Side-chain changes in a minibinder against a bacterial DUF86 protein

The target is a bacterial DUF86 domain-containing protein, and the sequence used here may be just one domain of it. Its binding site is a helical surface where leucines, alanines and a phenylalanine lie among acidic side chains and arginines.

Target sequence: MPPELGDRDRALVLDMILAAEDALGFVAGFDVKTFAGSKLHQNAATIRSIEVVGEAAGRLSPECRQAHDDVQWSEIIGMRHRLIHGYDKVSLDLVWQVLQEDLPDLLQALRRIHIA

Starting minibinder, 67 residues: MSSYREYQFPISAMSVEEKREYLLDFVLDIYRENGQEEEVVDLFLPLFRDNGVPITREEIIAAIRSL

Co-folded model of the target and the binder:
């Protein structure tokens, strides 16, 4: 029987789920052109998703990260570090790809972790 | 209210009042970067509801204007 999530790890996973859902909601129905034209939505989605998701992922216990190594935790944490310090504009195309591809995939994995 | 704001984690373990303060700080950070009072309120009002935090448009606007 796999070890259960500790209360703190479970709450951190929930934080990531909620932040990812909110970020996807901010840009729901957008295409990349609309996203590139709105700094409001860029800032909201980036600050909400990248800052919270990366911070929470970095605070997870090593045991939790090892138990769920199908998630690429180091990539998630590394993205946060590039953007947290004053919102470094690495690339709008990269942020858009994260919102359209990586974040939905992560959300599905987080939901499995949280339910289990 | 600057980029130096420390976030208390886990956010999901906060009380309703702590979440309210957290979400309002988020709103203020976005407003400070972008302006656009009505657009910011419209964007974030559903976020309060989704987190179970009762708030009105007037209360969000009041927080923005108290900057």
């Amino acid at each position: 029987m796999p070890p259960e999530l500790g209360d703190r790890d479970r709450a951190l996973v929930l934080d990531m789920i909620l932040a990812a859902e909110d970020a996807l909601g901010f840009v729901a129905g957008f295409d990349v052109k609309t996203f590139a034209g709105s700094k409001l939505h860029q800032n909201a989605a980036t600050i909400r998703s990248i800052e919270v998701v990366g911070e929470a992922a970095g605070r997870l216990s090593p045991e939790c990260r090892q138990a769920h190594d199908d998630v690429q935790w180091s990539e998630i944490i590394g993205m946060r570090h590039r953007l947290i310090h004053g919102y470094d504009k690495v690339s709008l195309d990269l942020v858009w790809q994260v919102l359209q591809e990586d974040l939905p995939d992560l959300l599905q994995a987080l939901r499995r972790i949280h339910i289990a | 209210m600057s980029s130096y704001r420390e976030y208390q984690f886990p956010i999901s373990a906060m009380s309703v009042e702590e979440k309210r303060e957290y979400l309002l700080d988020f709103v203020l950070d976005i407003y400070r970067e972008n302006g656009q009072e009505e657009e910011v309120v419209d964007l974030f009002l559903p976020l309060f509801r989704d987190n179970g935090v009762p708030i009105t448009r007037e209360e969000i606007i009041a927080a923005i204007r108290s900057l």

Every structure and effect described here comes from computational prediction, with nothing measured.

At the start, the binder's loop from Tyr7 to Ser12 lies around target Ala11, Leu12 and Asp15. Its first helix meets target Leu40, Asn43 and Arg48, and its second runs past target Asp22 and Phe26. Each variant is made from the best design so far, the baseline, and compared with it.

In the computational screen, N51H is predicted to strengthen binding. Asn51, on the binder's second helix, only grazes target Leu18, Asp22 and Arg48. Histidine rests against Leu18 and Asp22 and hydrogen bonds to the latter, so its ring seems to suit a spot where a hydrophobic side chain adjoins a carboxylate. Among other gains, binder Asp25 forms a salt bridge with target Arg48. His51 is carried forward.

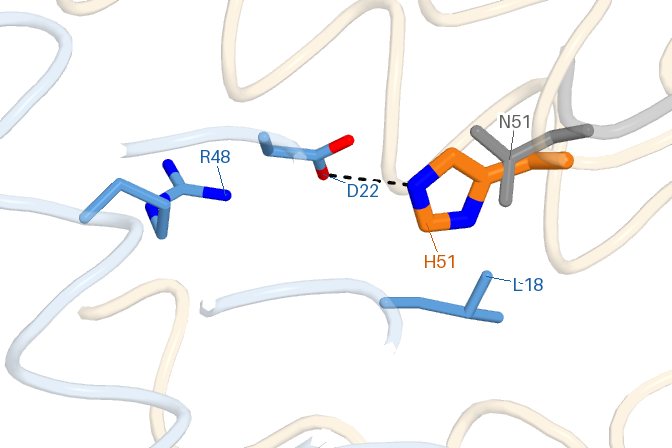
N51H is shown with the old side chain in gray, the new one in orange, and target Leu18, Asp22 and Arg48 in blue. Throughout, dashed lines are the polar contacts of just the one model drawn; only those that persist from model to model count as bonds in the text.

The predicted verdict on L47M is improved binding. Leu47, a turn earlier on the same helix, touches target Asp22 and Phe26, while methionine keeps only Asp22. Nearby, however, binder Val40, Leu43 and Phe44 pick up target Leu40, His41 and Ala44, respectively. The flexible, unbranched side chain may let the helix settle better, although some contacts go, including the Asp25 salt bridge. Met47 joins the baseline.

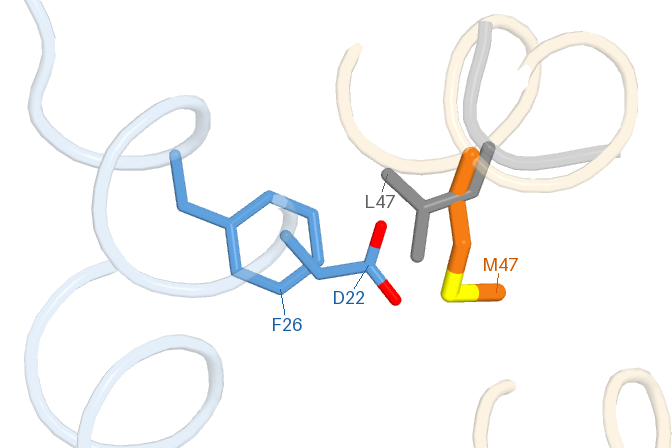
L47M is shown with target Asp22 and Phe26.

Carrying P10I, the binder is expected to bind far more weakly than the baseline. Pro10 sits in the binder's loop against target Arg8, Ala11 and Leu12. Isoleucine gives up Arg8, and neighbouring binder Phe9 loses both its backbone hydrogen bond to Arg8 and its contact with target Arg59. Proline's ring restricts the backbone, which probably helps shape this loop.

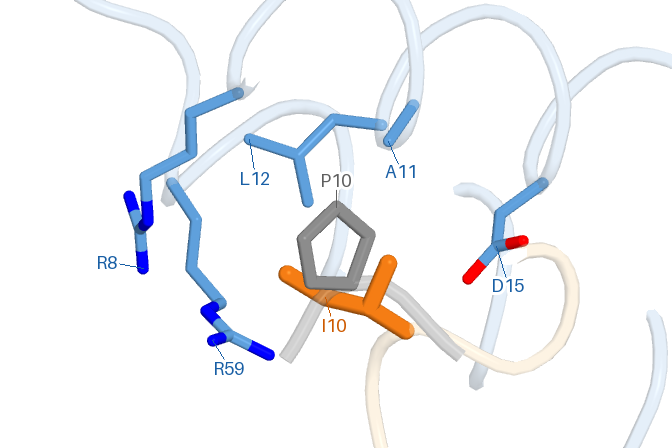
P10I is shown with target Arg8, Ala11, Leu12, Asp15 and Arg59.

For P10V, the computed effect on binding is unfavorable. Valine likewise keeps target Ala11 and Leu12 but misses Arg8, and binder Phe9 loses the same contacts. The penalty is smaller than with isoleucine, but being close to proline in size does not appear to be enough.

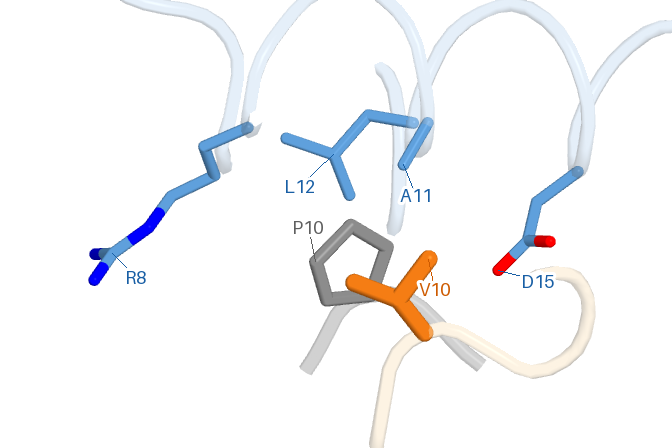
P10V is shown with target Arg8, Ala11, Leu12 and Asp15.

The modelled outcome of P10E is a much less stable complex. Glutamate keeps proline's packing partners and adds a salt bridge to target Arg8 and a backbone hydrogen bond to target Asp15. Yet binder Phe9 again loses its backbone bond to Arg8. The contacts alone do not explain so large a drop, which suggests that loop geometry matters more than charge pairing here. The baseline keeps Pro10.

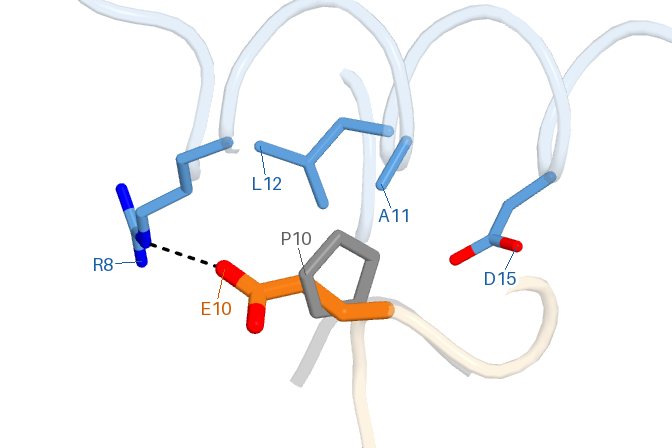
P10E is shown with target Arg8, Ala11, Leu12 and Asp15.

F9G is predicted to strengthen binding. Binder Phe9 lies against target Arg59 and bonds through its backbone to target Arg8, whereas glycine only brushes Asp15 and Arg59. The gain appears at binder Tyr7, which now contacts target Leu12 and Asp15 and hydrogen bonds to that aspartate. Removing the ring, or freeing the backbone, plausibly lets the tyrosine move in. Gly9 is carried forward.

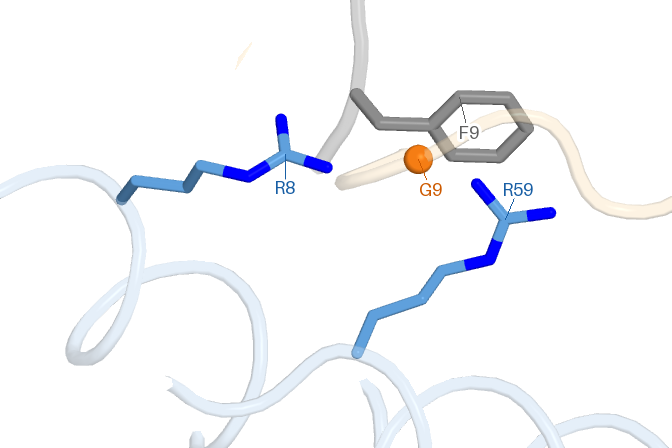
F9G is shown with target Arg8 and Arg59.

The computed verdict on D50Y is reduced binding. Asp50, on the binder's second helix, sits near target Asp22, where the two negative charges should repel. Tyrosine removes that pairing, lies against target Leu18 and Glu21, and hydrogen bonds to Glu21. All of this looks helpful, so the contacts leave the result unexplained. Asp50 stays.

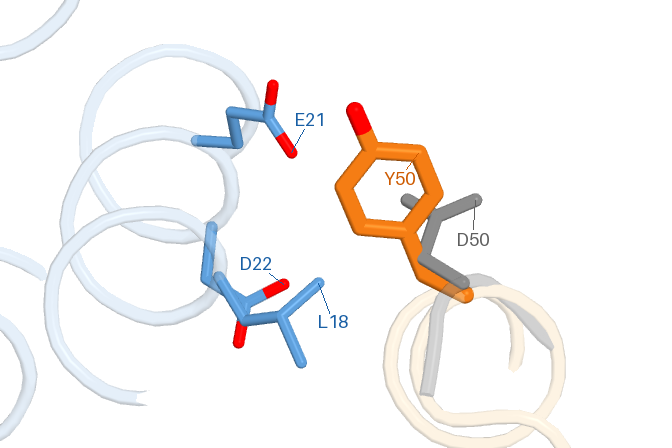
D50Y is shown with target Leu18, Glu21 and Asp22.

With H51I, the design is predicted to be a far weaker binder than the baseline. Binder His51 touches target Leu18 and hydrogen bonds to Asp22, while isoleucine finds no lasting contact. A branched hydrocarbon cannot donate a hydrogen bond to the carboxylate, which probably accounts for part of the loss. Binder Phe44 also comes away from target Ala44.

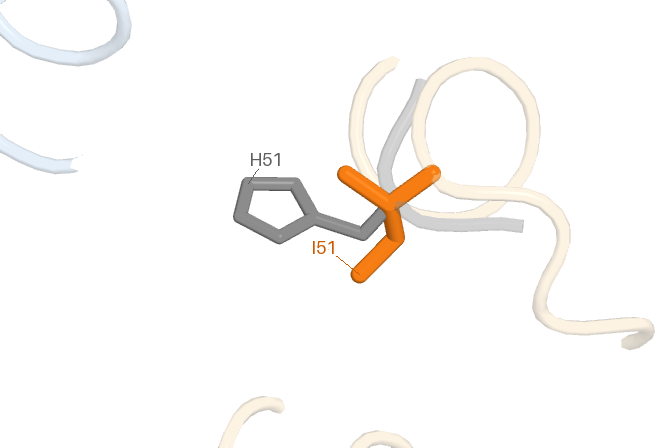
H51I is shown with the old binder laid onto the new pose.

The modelled effect of F44S is strongly unfavorable for binding. Phe44, on the binder's second helix, covers a hydrophobic patch formed by target Phe26 and Ala44. The small, polar serine holds neither, the binder shifts on the target, and binder Leu43 loses target Leu40. The ring seems to help seat the whole helix.

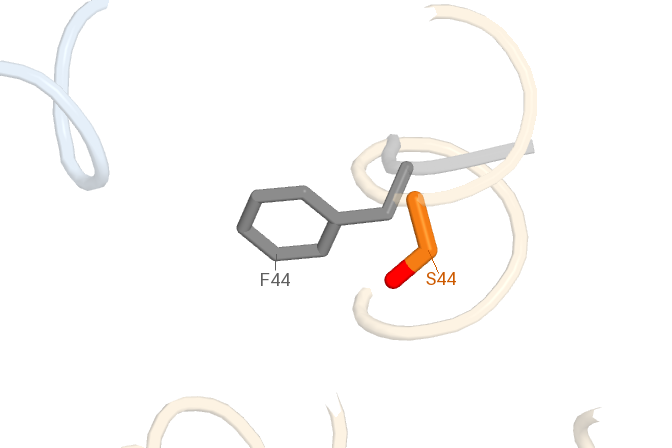
F44S is shown with the old binder superimposed on the new pose.

The predicted outcome of F44I is a less stable complex. Isoleucine retains target Phe26 but not Ala44, which binder Ile30 now touches. It costs less than serine, suggesting that hydrophobicity does part of the job and that the reach of the aromatic ring also matters. Phe44 remains.

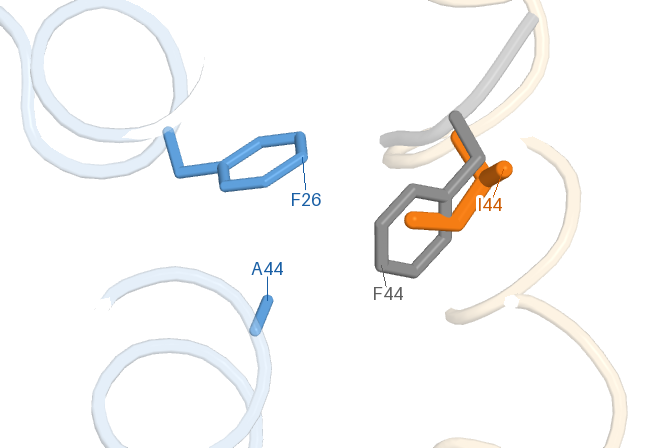
F44I is shown with target Phe26 and Ala44.

In the screen, L43I is predicted to weaken binding. At this position on the binder's second helix, leucine and isoleucine both meet target Phe26, Leu40 and His41, so the contacts offer no explanation. Branching next to the backbone is generally less comfortable in a helix and may be the cost.

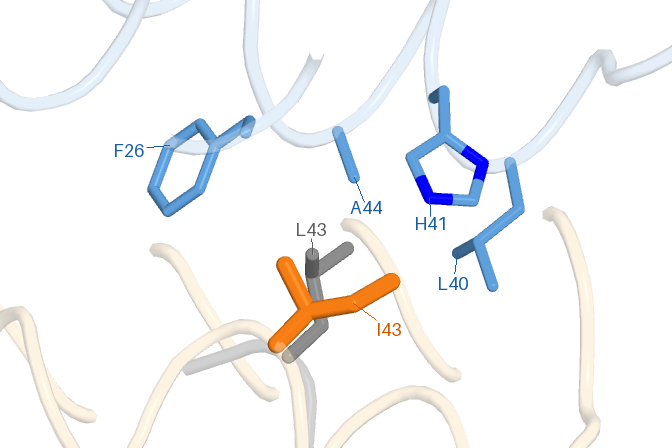
L43I is shown with target Phe26, Leu40, His41 and Ala44.

The verdict on T56S is essentially unchanged predicted binding. Thr56 lies in a binder loop beyond the second helix, and neither it nor serine makes a persistent contact with the target. The lost methyl group apparently matters little to the interface, and the baseline stands.

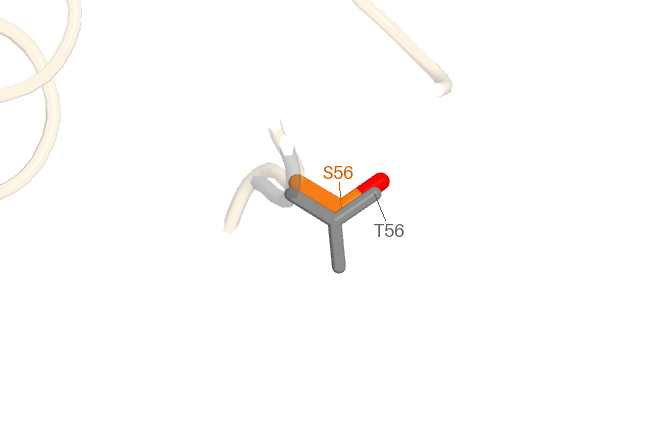
T56S is shown with no target residue near enough to draw.

Carrying P10L, the binder is expected to be much weaker than the baseline. Leucine still reaches target Arg8, Ala11 and Leu12 and adds a backbone hydrogen bond to Asp15. Its neighbours suffer, though: binder Tyr7 loses its packing against target Leu12 and Arg59, and binder Ser12 against Ala11. Proline thus seems to organize the loop with glycine beside it, too.

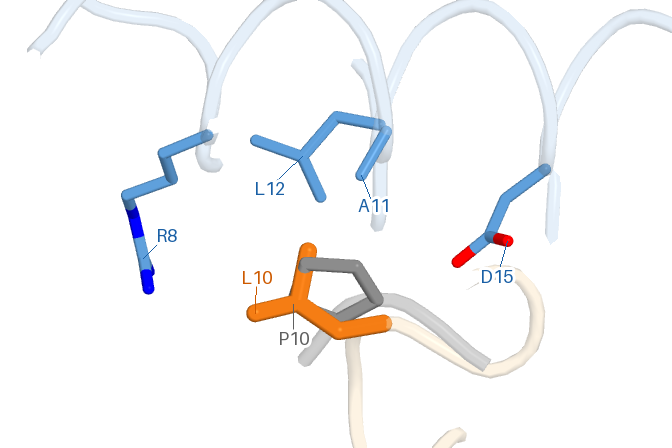
P10L is shown with target Arg8, Ala11, Leu12 and Asp15.

For Y7N, the computed effect on binding is about neutral. Binder Tyr7 spreads across target Leu12, Asp15, Val52, Glu55, Ala56 and Arg59, and asparagine maintains none of this. However, binder Tyr4 steps in, touching Leu12 and Glu55 and taking over the hydrogen bond to Asp15. One tyrosine probably compensates for the other, so a neutral result need not mean the site is unimportant. The baseline keeps Tyr7.

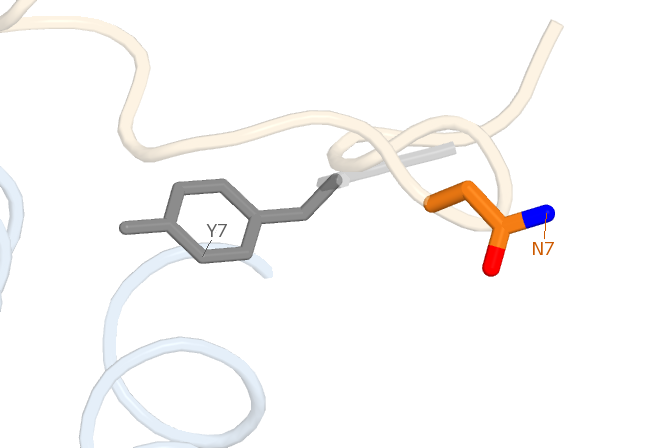
Y7N is shown with the old binder laid onto the new pose.

As modelled, L43V destabilizes the complex. Valine keeps target Phe26 and His41 but falls short of Leu40. Like isoleucine, it branches next to the backbone, and together the two variants suggest that this helical position prefers leucine's shape.

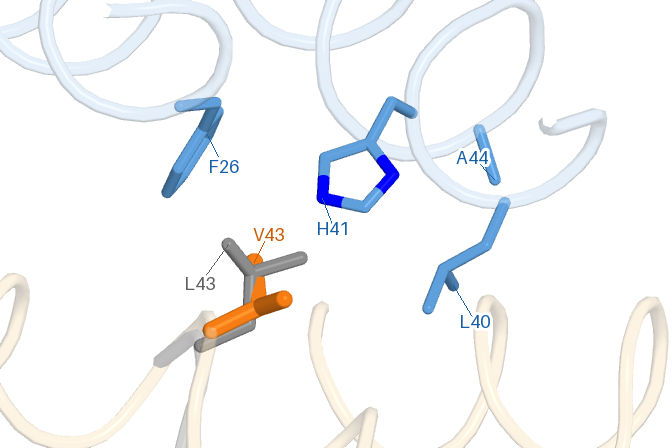
L43V is shown with target Phe26, Leu40, His41 and Ala44.

P10F is predicted to weaken binding. Like leucine, phenylalanine keeps target Arg8, Ala11 and Leu12 and gains a backbone bond to Asp15, while binder Tyr7 and Ser12 lose the same packing. The contacts do not say why it costs less than leucine, but the result again fits a role for proline in shaping the loop.

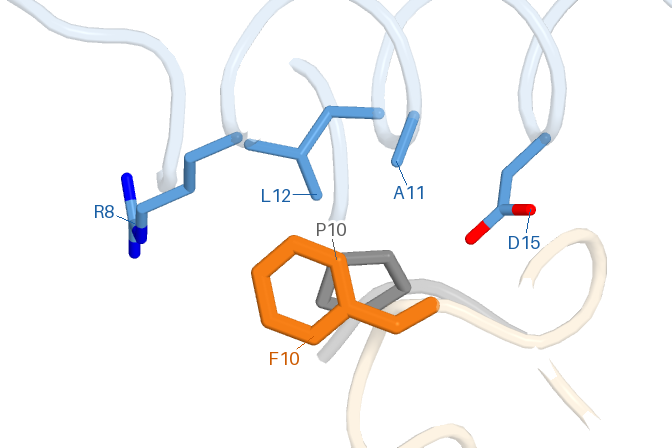
P10F is shown with target Arg8, Ala11, Leu12 and Asp15.

The computed verdict on I11V is roughly unchanged binding. Ile11, in the binder's loop, leans on target Asp15 and hydrogen bonds to it through the backbone. The shorter valine loses the packing but keeps the bond, which is probably the more important interaction. The change is not adopted.

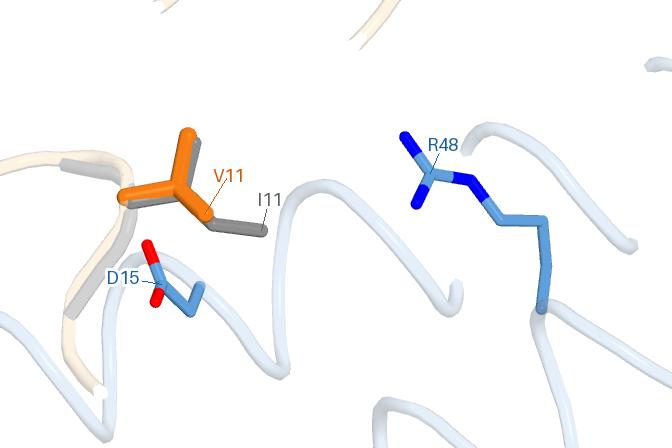
I11V is shown with target Asp15 and Arg48.

The best design overall carries F9G+L47M+N51H. It is predicted to bind far better than the starting design, and its interface is modelled with confidence.

Final sequence: MSSYREYQGPISAMSVEEKREYLLDFVLDIYRENGQEEEVVDLFLPMFRDHGVPITREEIIAAIRSL

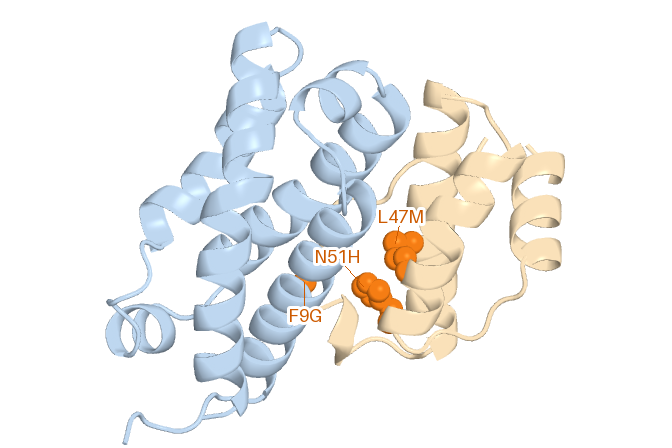
The final complex is shown with the target in pale blue, the binder in pale orange, and the side chains changed by F9G+L47M+N51H as orange spheres.

Around target Leu12 and Asp15, the predictions favor a binder loop with glycine at 9, proline at 10 and a tyrosine able to hydrogen bond to Asp15. Ser12 and the backbone of residue 11 also bond to that aspartate, with either isoleucine or valine serving at 11. On the binder's first helix, Phe26, Ile30 and Asn34 cover target Arg48, Asn43 and Leu40, though no variant tests them.

Along the binder's second helix, the predictions favor leucine at 43 and phenylalanine at 44 against the hydrophobic patch around target Phe26, a flexible methionine at 47, and histidine at 51 to meet target Leu18 and Asp22. They argue against replacing Pro10, even for extra contacts, and against isoleucine or valine at 43, smaller side chains at 44, tyrosine at 50 and isoleucine at 51.